How does a small protein hold on to a surface made largely of lysine, arginine, glutamine and glutamate? These side chains are flexible and comfortable in water, so a binder must satisfy their polar tips or find purchase on their hydrocarbon stems. That is the problem at our site, a set of helices and loops on a putative acyltransferase domain protein from Gammaproteobacteria.

The target sequence is: MLTVKRLTDKDVVEIDNINHLYDTAFPEYEKRSYQGRQSILCHDDYYLYYFSDNGVYVGFVGSWKIDDFFYVEHLAVSPELRGQGYGQKVLKLFSEQVKNIILEIDPVIDEVSQKRLRFYQHCGFKQNEYKHTHPCYHPEYAPHHLEILSFPEQINHQAYLQFNEKLNNIVMHPDLL

We start from this 64-residue minibinder: SDSDGELVAERYIIVKGKRFLAEVYRTPSGSLIAWFYDEEEDLWYDDDDFFIRYGVRIDPRSLL

This is the structural model for those sequences.
């Protein structure tokens, strides 16, 4: 049975498993520094979820509570577990823990990005048509355009503006990068 | 939006004795991608995950 646990900085074994997956799962321009990752563990609005299936580590969701939404900053499943639907199972279980979700995907321009969009749509996510730019994690990278998805419904313009303000000022606060 | 991909075919198929709902989407660049739905597990597989799980590679054009 798939289970979920919200971690604190005391869960050192689980955090080590997450750090190992994190290092290989995301491109450098999407990663926090090691110091930044340690700093956000103590932030009241950061929610780090650890997923297991019968005691076997599956993956994690790194998220932020922003107003009525949980923003998914990072989601990864162990590559050794491909082909078993764990990405969907993790996201479904996460959506049962939290009611409203916002996340970002690359612009839909090719087969890879189309597959990613369709994956989320099969999980019940909706596209939003906001002109959205994510700030950079490191000064040598430029901000980049991403598309906003939300669950279970589209978000209105005011909710997007409030999300974007807190993305820039809380999630991407320089002290936490 | 509808411009991000269009469903162009949908049919049931039998793979290794099991029924799947297959959906074919056309990307904005015109290429085709397939998704396979397992009703028993309530899971969607793209072509790569379907191959990993069931050992079969299905050309999306064959599903049109």
């Amino acid at each position: 049975m798939l289970t979920v646990k919200r971690l604190t900085d005391k869960d050192v074994v689980e955090i080590d498993n997450i750090n190992h997956l994190y290092d290989t799962a995301f491109p450098e321009y999407e990663k926090r520094s090691y110091q930044g990752r340690q700093s956000i563990l103590c932030h009241d609005d950061y929610y780090l979820y650890y997923f297991s299936d019968n005691g076997v580590y599956v993956g994690f969701v790194g998220s932020w509570k922003i107003d009525d939404f949980f923003y998914v900053e990072h989601l990864a499943v162990s590559p050794e577990l491909r082909g078993q639907g764990y990405g969907q199972k993790v996201l479904k279980l996460f959506s049962e823990q939290v009611k409203n979700i916002i996340l970002e995907i690359d612009p839909v321009i090719d087969e890879v990005s189309q597959k990613r969009l369709r994956f989320y749509q099969h999980c019940g996510f909706k596209q939003n048509e906001y002109k959205h730019t994510h700030p950079c994690y490191h000064p040598e990278y430029a901000p980049h355009h991403l598309e906003i998805l939300s669950f279970p419904e589209q978000i209105n313009h005011q909710a997007y503006l409030q999300f974007n303000e807190k993305l820039n000022n809380i999630v991407m606060h320089p002290d936490l990068l | 939006s509808d411009s991000d991909g269009e469903l162009v075919a949908e049919r049931y198929i039998i793979v290794k004795g099991k029924r799947f709902l297959a959906e074919v989407y056309r990307t904005p660049s015109g290429s085709l991608i397939a998704w396979f739905y397992d009703e028993e597990e309530d899971l969607w597989y793209d072509d790569d995950d379907f191959f990993i799980r069931y050992g079969v590679r299905i050309d999306p054009r064959s599903l049109l």

Every structure and outcome here is a model's prediction, with no assay behind it. A script picks the mutations, and each design builds on the best so far, which we call the reference.

## Design 1

With D42Y and D48Q, predicted binding is far weaker. The model cannot place this binder reliably. Its Asp48, in the helix, formed a salt bridge with target Lys115, which neutral glutamine cannot do. That may matter, but the binder also loses an acid near target Lys92.

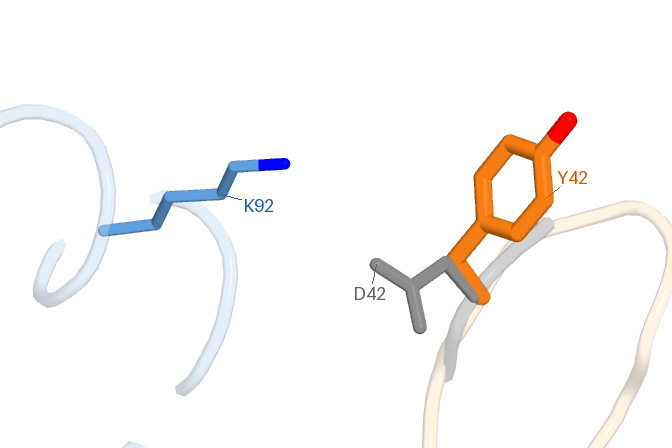
D42Y overlaid on the reference pose, with the old side chain gray, the new one orange and target Lys92 blue. The close-ups each come from a single predicted structure, whose polar contacts are dashed; some don't hold up in repeat predictions, and the text doesn't count them.

## Design 2

G5R, P28G, L43A and I52T together rank far worse. No dependable complex emerges. On the binder's fourth strand, Leu43 lay against target Gly85, Gln88 and Lys89, while its helical Ile52 covered target Arg82 and Gly83. Shrinking both plausibly costs nonpolar contact, though the loop mutations could contribute.

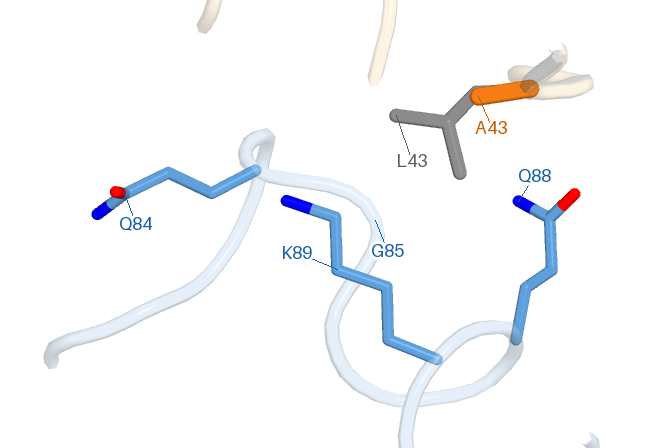
L43A overlaid on the reference pose, beside target Gln84, Gly85, Gln88 and Lys89.

## Design 3

Next, D46W with R53Y underperforms heavily in silico. The binder's loop Asp46 rested against target Lys115, and its Arg53 grazed target Gly83 and Gln84. Rings may suit these polar spots poorly, but with the pose uncertain we cannot tell.

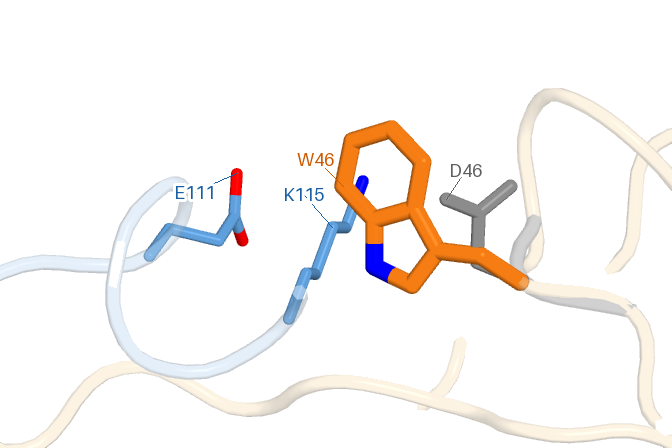
D46W overlaid on the reference pose, near target Glu111 and Lys115.

## Design 4

D2N and G5T come out ahead in the prediction. Both sit in the binder's N-terminal loop. Asn2 gains a backbone hydrogen bond with target Gln127. Where glycine offered little, Thr5 leans on target Gln114 and hydrogen-bonds to target Arg118. These gains seem to outweigh binder Asp4 losing its hold on target Gln114 and Leu117. We carry both mutations forward.

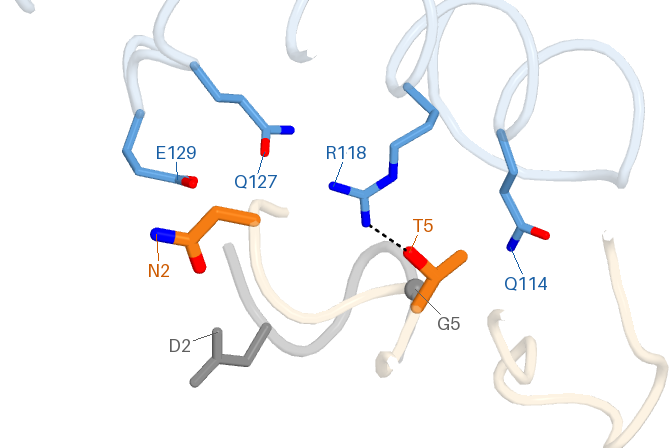
G5T and D2N with target Gln114, Arg118, Gln127 and Glu129.

## Design 5

Combining W35Y, W44Y, R53L and L64I gives a much poorer predicted binder. Its position is unresolved. In the reference, Trp35 on the third strand spans target Lys115, Arg118, Phe119 and His122, and Trp44 on the fourth also meets that histidine. Tyrosine's smaller, more polar ring may cover this patch less well.

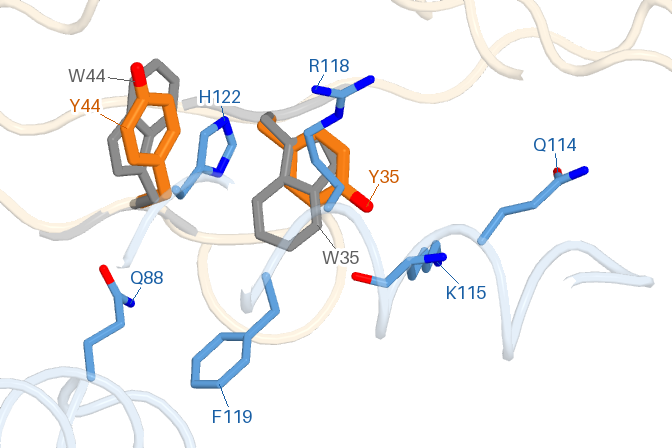
W35Y and W44Y overlaid on the reference pose, near target Gln88, Lys115, Arg118, Phe119 and His122.

## Design 6

Y25R, D46S, I52H and R53Y fall far behind in the prediction. There is no trustworthy pose to inspect. Binder Tyr25, on the second strand, lay against target Arg118, so an arginine there could be repelled. Histidine also makes binder position 52 more polar.

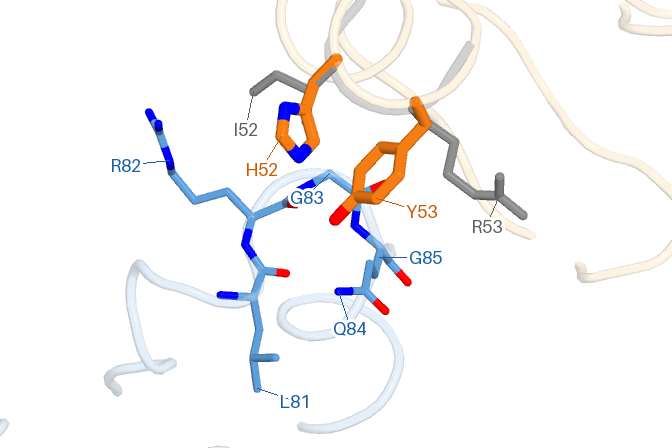
R53Y and I52H overlaid on the reference pose, beside target Arg82, Gly83 and Gln84.

## Design 7

With I33L, E39P, F50L and I52L, predicted binding is stronger. The binder's Leu33 keeps isoleucine's contacts with target Glu111 and Lys115, and its Leu52 keeps those with target Arg82 and Gly83. Binder positions 39 and 50 stay clear of the target. The contacts don't explain the gain, though leucine generally suits a helix better than isoleucine. This becomes the reference.

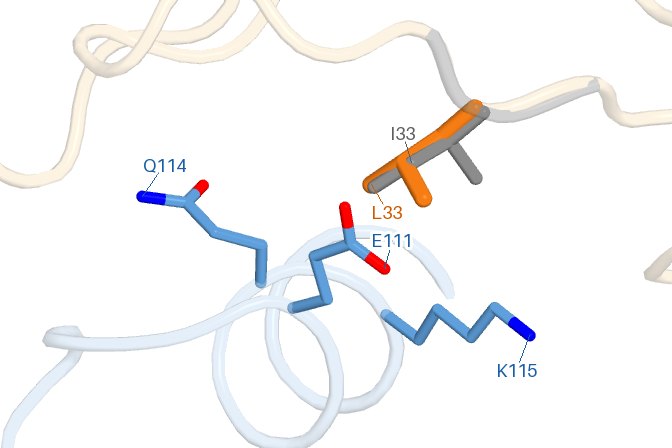
I33L with target Glu111, Gln114 and Lys115.

## Design 8

The set Y25W, W44T, D48M and L52Y ranks much worse. The model finds no convincing arrangement. The binder gives up both the ring that met target His122 and an acid paired with target Lys115, and either loss could be costly.

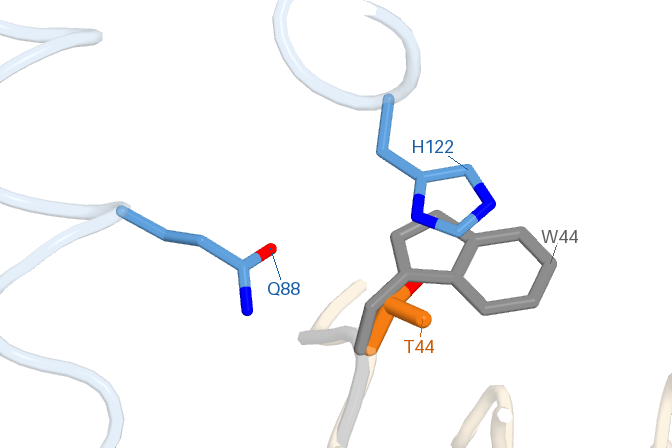
W44T with target Gln88 and His122.

## Design 9

L43G plus R53Y underperforms by a wide margin in silico. Docking is again uncertain. Glycine removes the binder's side chain facing target Gly85, Gln88 and Lys89, and may loosen the strand. However, R53Y has now appeared repeatedly in losing designs, so we cannot blame glycine alone.

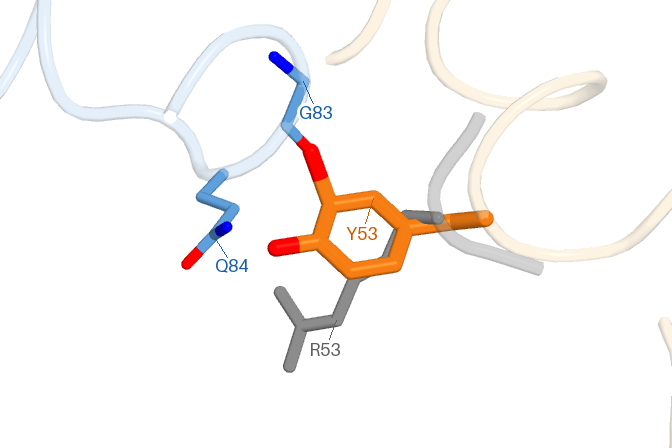
R53Y with target Gly83 and Gln84.

## Design 10

S3G, T27V, D49E and L52V make a poorer predicted binder. Its Val27 still meets target Gln114, and its Val52 still meets target Arg82 and Gly83. Binder Glu49, though, loses aspartate's contact with that glycine, and Gly3 only brushes target Gln127. A looser fit along the binder's helix is one possible reading.

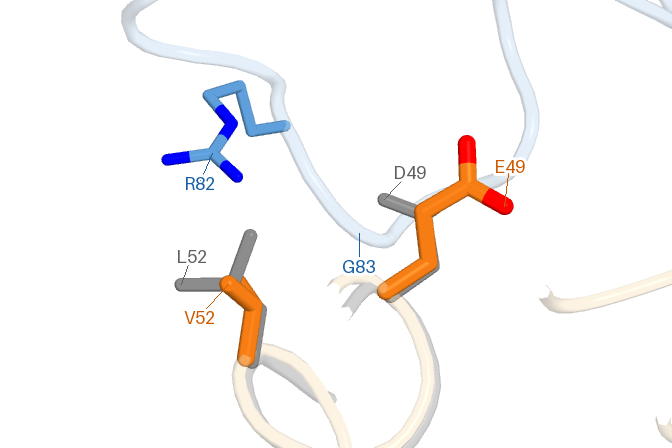
L52V and D49E with target Arg82 and Gly83.

## Design 11

For W35L with D49T, predicted binding is much weaker. Binder Leu35 reaches target Arg118 and His122 but no longer Lys115 or Phe119, suggesting that tryptophan's breadth matters. The binder's Thr49 also draws back from target Gly83, and its Ser31 loses a hydrogen bond to target Glu111.

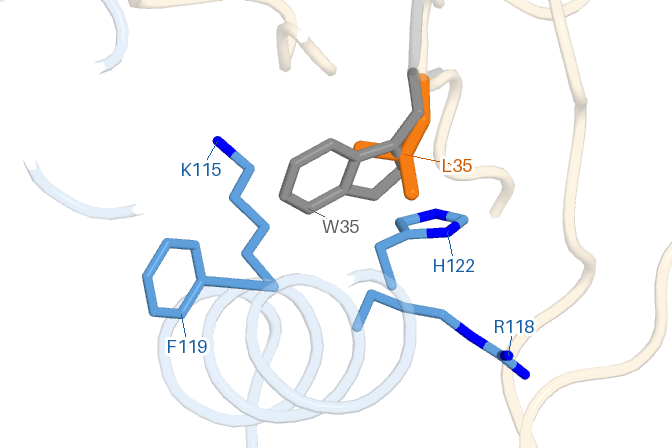
W35L with target Lys115, Arg118, Phe119 and His122.

## Design 12

D42G and L43E come out well behind in the prediction. No pose is reliable. In this reference, binder Asp42 forms a salt bridge with target Lys92. Glycine removes it, while glutamate puts a charge where leucine supplied nonpolar contact, so both changes are plausible liabilities.

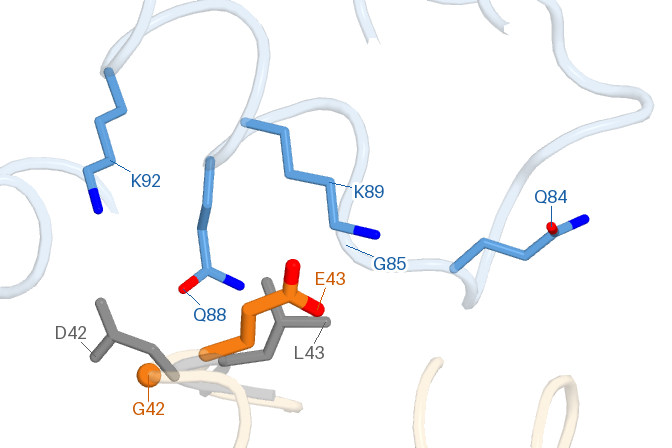
L43E and D42G with target Gln84, Gly85, Gln88, Lys89 and Lys92.

## Design 13

T5N paired with W44L ranks far worse. Binder Asn5 loses threonine's hydrogen bond to target Arg118. Binder Leu44 keeps the backbone bond to target Gln88 and touches target Arg118 and His122, but the interface shifts. The binder's Glu23, Tyr37 and Asp42 gain contacts, while its Tyr25, Ser31 and Leu33 lose some. New contacts need not mean a better fit.

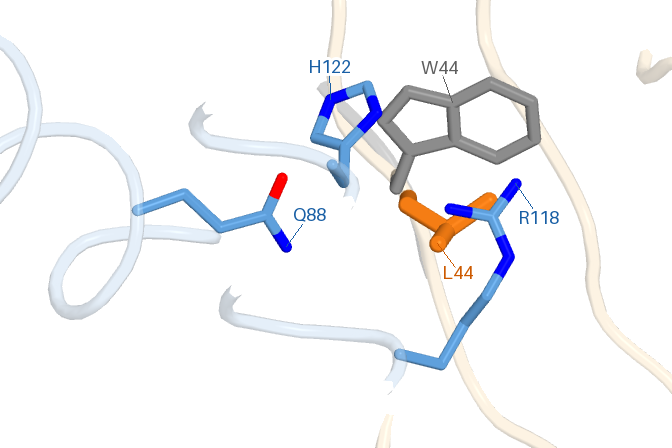
W44L with target Gln88, Arg118 and His122.

## Design 14

With E23Q, L43F, D47N and R53D, we get a far poorer predicted binder. Its placement is in doubt. Asparagine cannot reproduce the salt bridge from binder Asp47 to target Lys115, and phenylalanine adds bulk beside target Gly85, but neither effect is isolated.

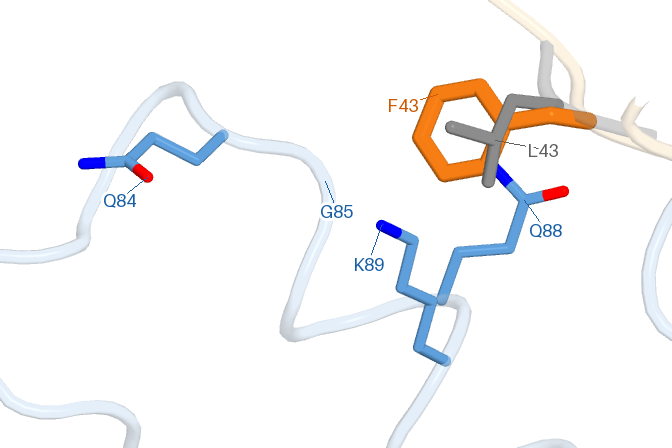
L43F with target Gln84, Gly85, Gln88 and Lys89.

## Design 15

T5S and L43W underperform in silico. Binder Trp43 trades target Lys89 for Gln84, perhaps because the larger ring sits differently. Binder Ser5 still hydrogen-bonds to target Arg118 but lacks threonine's methyl group. New polar contacts from the binder's Ser3, Asp4 and Ser5 apparently do not compensate.

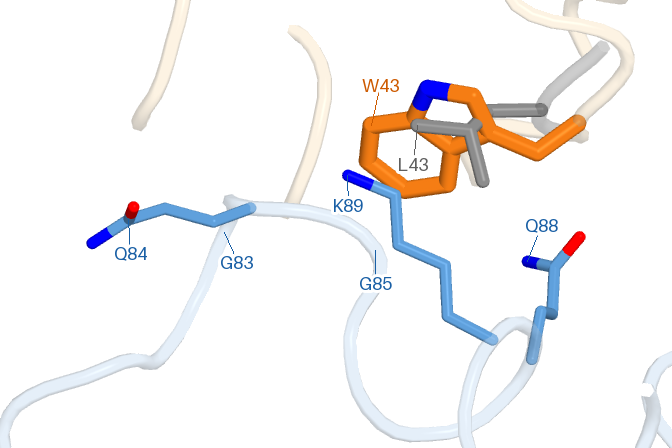
L43W with target Gly83, Gln84, Gly85, Gln88 and Lys89.

## Design 16

Y25W, L43F, D47E and L52R rank much worse. The binder's new rings keep their predecessors' partners, and its Arg52 hydrogen-bonds to the backbone of target Gly83 while leaving Arg82. Yet binder Glu47 and the unchanged Asp48 both lose their salt bridges to target Lys115. Keeping the charge may not suffice when its reach changes.

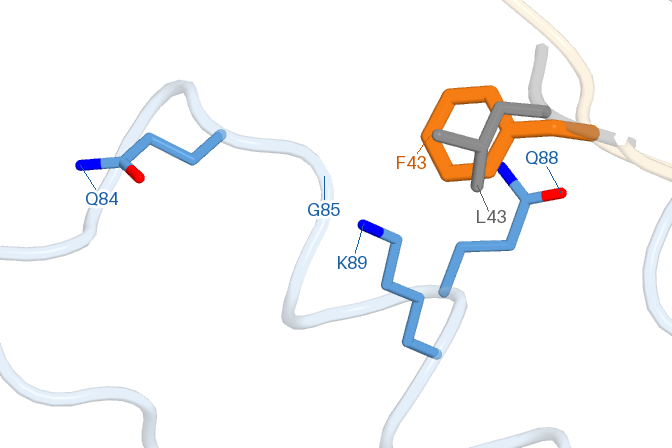
L43F with target Gln84, Gly85, Gln88 and Lys89.

## Design 17

S3G with Y25H outperforms the reference in silico. Binder His25 hydrogen-bonds to target Arg118, where tyrosine simply lay alongside it. Gly3 makes little contact, but its neighbor Asp4 gains a salt bridge to that arginine, a hydrogen bond to target Gln121 and contact with target Leu117. This may outweigh binder Leu33 and Trp35 letting go of target Lys115 and Phe119, respectively. Both mutations stay, with the credit undivided.

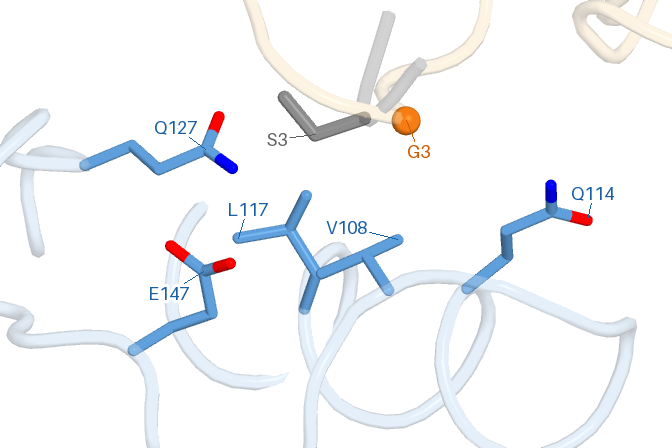
S3G with target Val108, Gln114, Leu117, Gln127 and Glu147.

## What this target wants

Design 17 is the best overall, ranking far better than the start with a confidently predicted interface. It carries D2N, S3G, G5T, Y25H, I33L, E39P, F50L and I52L.

Its sequence is: SNGDTELVAERYIIVKGKRFLAEVHRTPSGSLLAWFYDPEEDLWYDDDDLFLRYGVRIDPRSLL

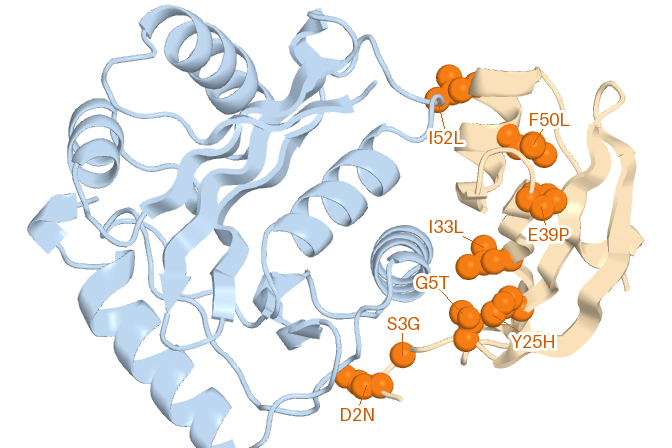
The final complex, with the target pale blue, the binder pale orange and side chains that differ from the start as orange spheres.

Since mutations always came in groups, the advice for each position is an inference. The predictions favor a nonpolar center: binder Trp35 across target Lys115, Arg118 and His122, with binder Trp44 also meeting His122 and bonding through its backbone to target Gln88. They favor leucine at binder position 43 against target Gly85, Gln88 and Lys89, at 52 against target Arg82 and Gly83, and at 33 against target Glu111.

Around that center, they favor short acids, with binder Asp47 and Asp48 facing target Lys115 and binder Asp42 facing target Lys92. Target Arg118 appears best served by compact polar partners, namely the binder's Asp4, Thr5 and His25, while binder Asn2 ties the loop to target Gln127.

The predictions argue against shrinking either tryptophan, making Leu43 smaller, larger or charged, neutralizing or lengthening the acids at target Lys115, and bringing another arginine up to target Arg118.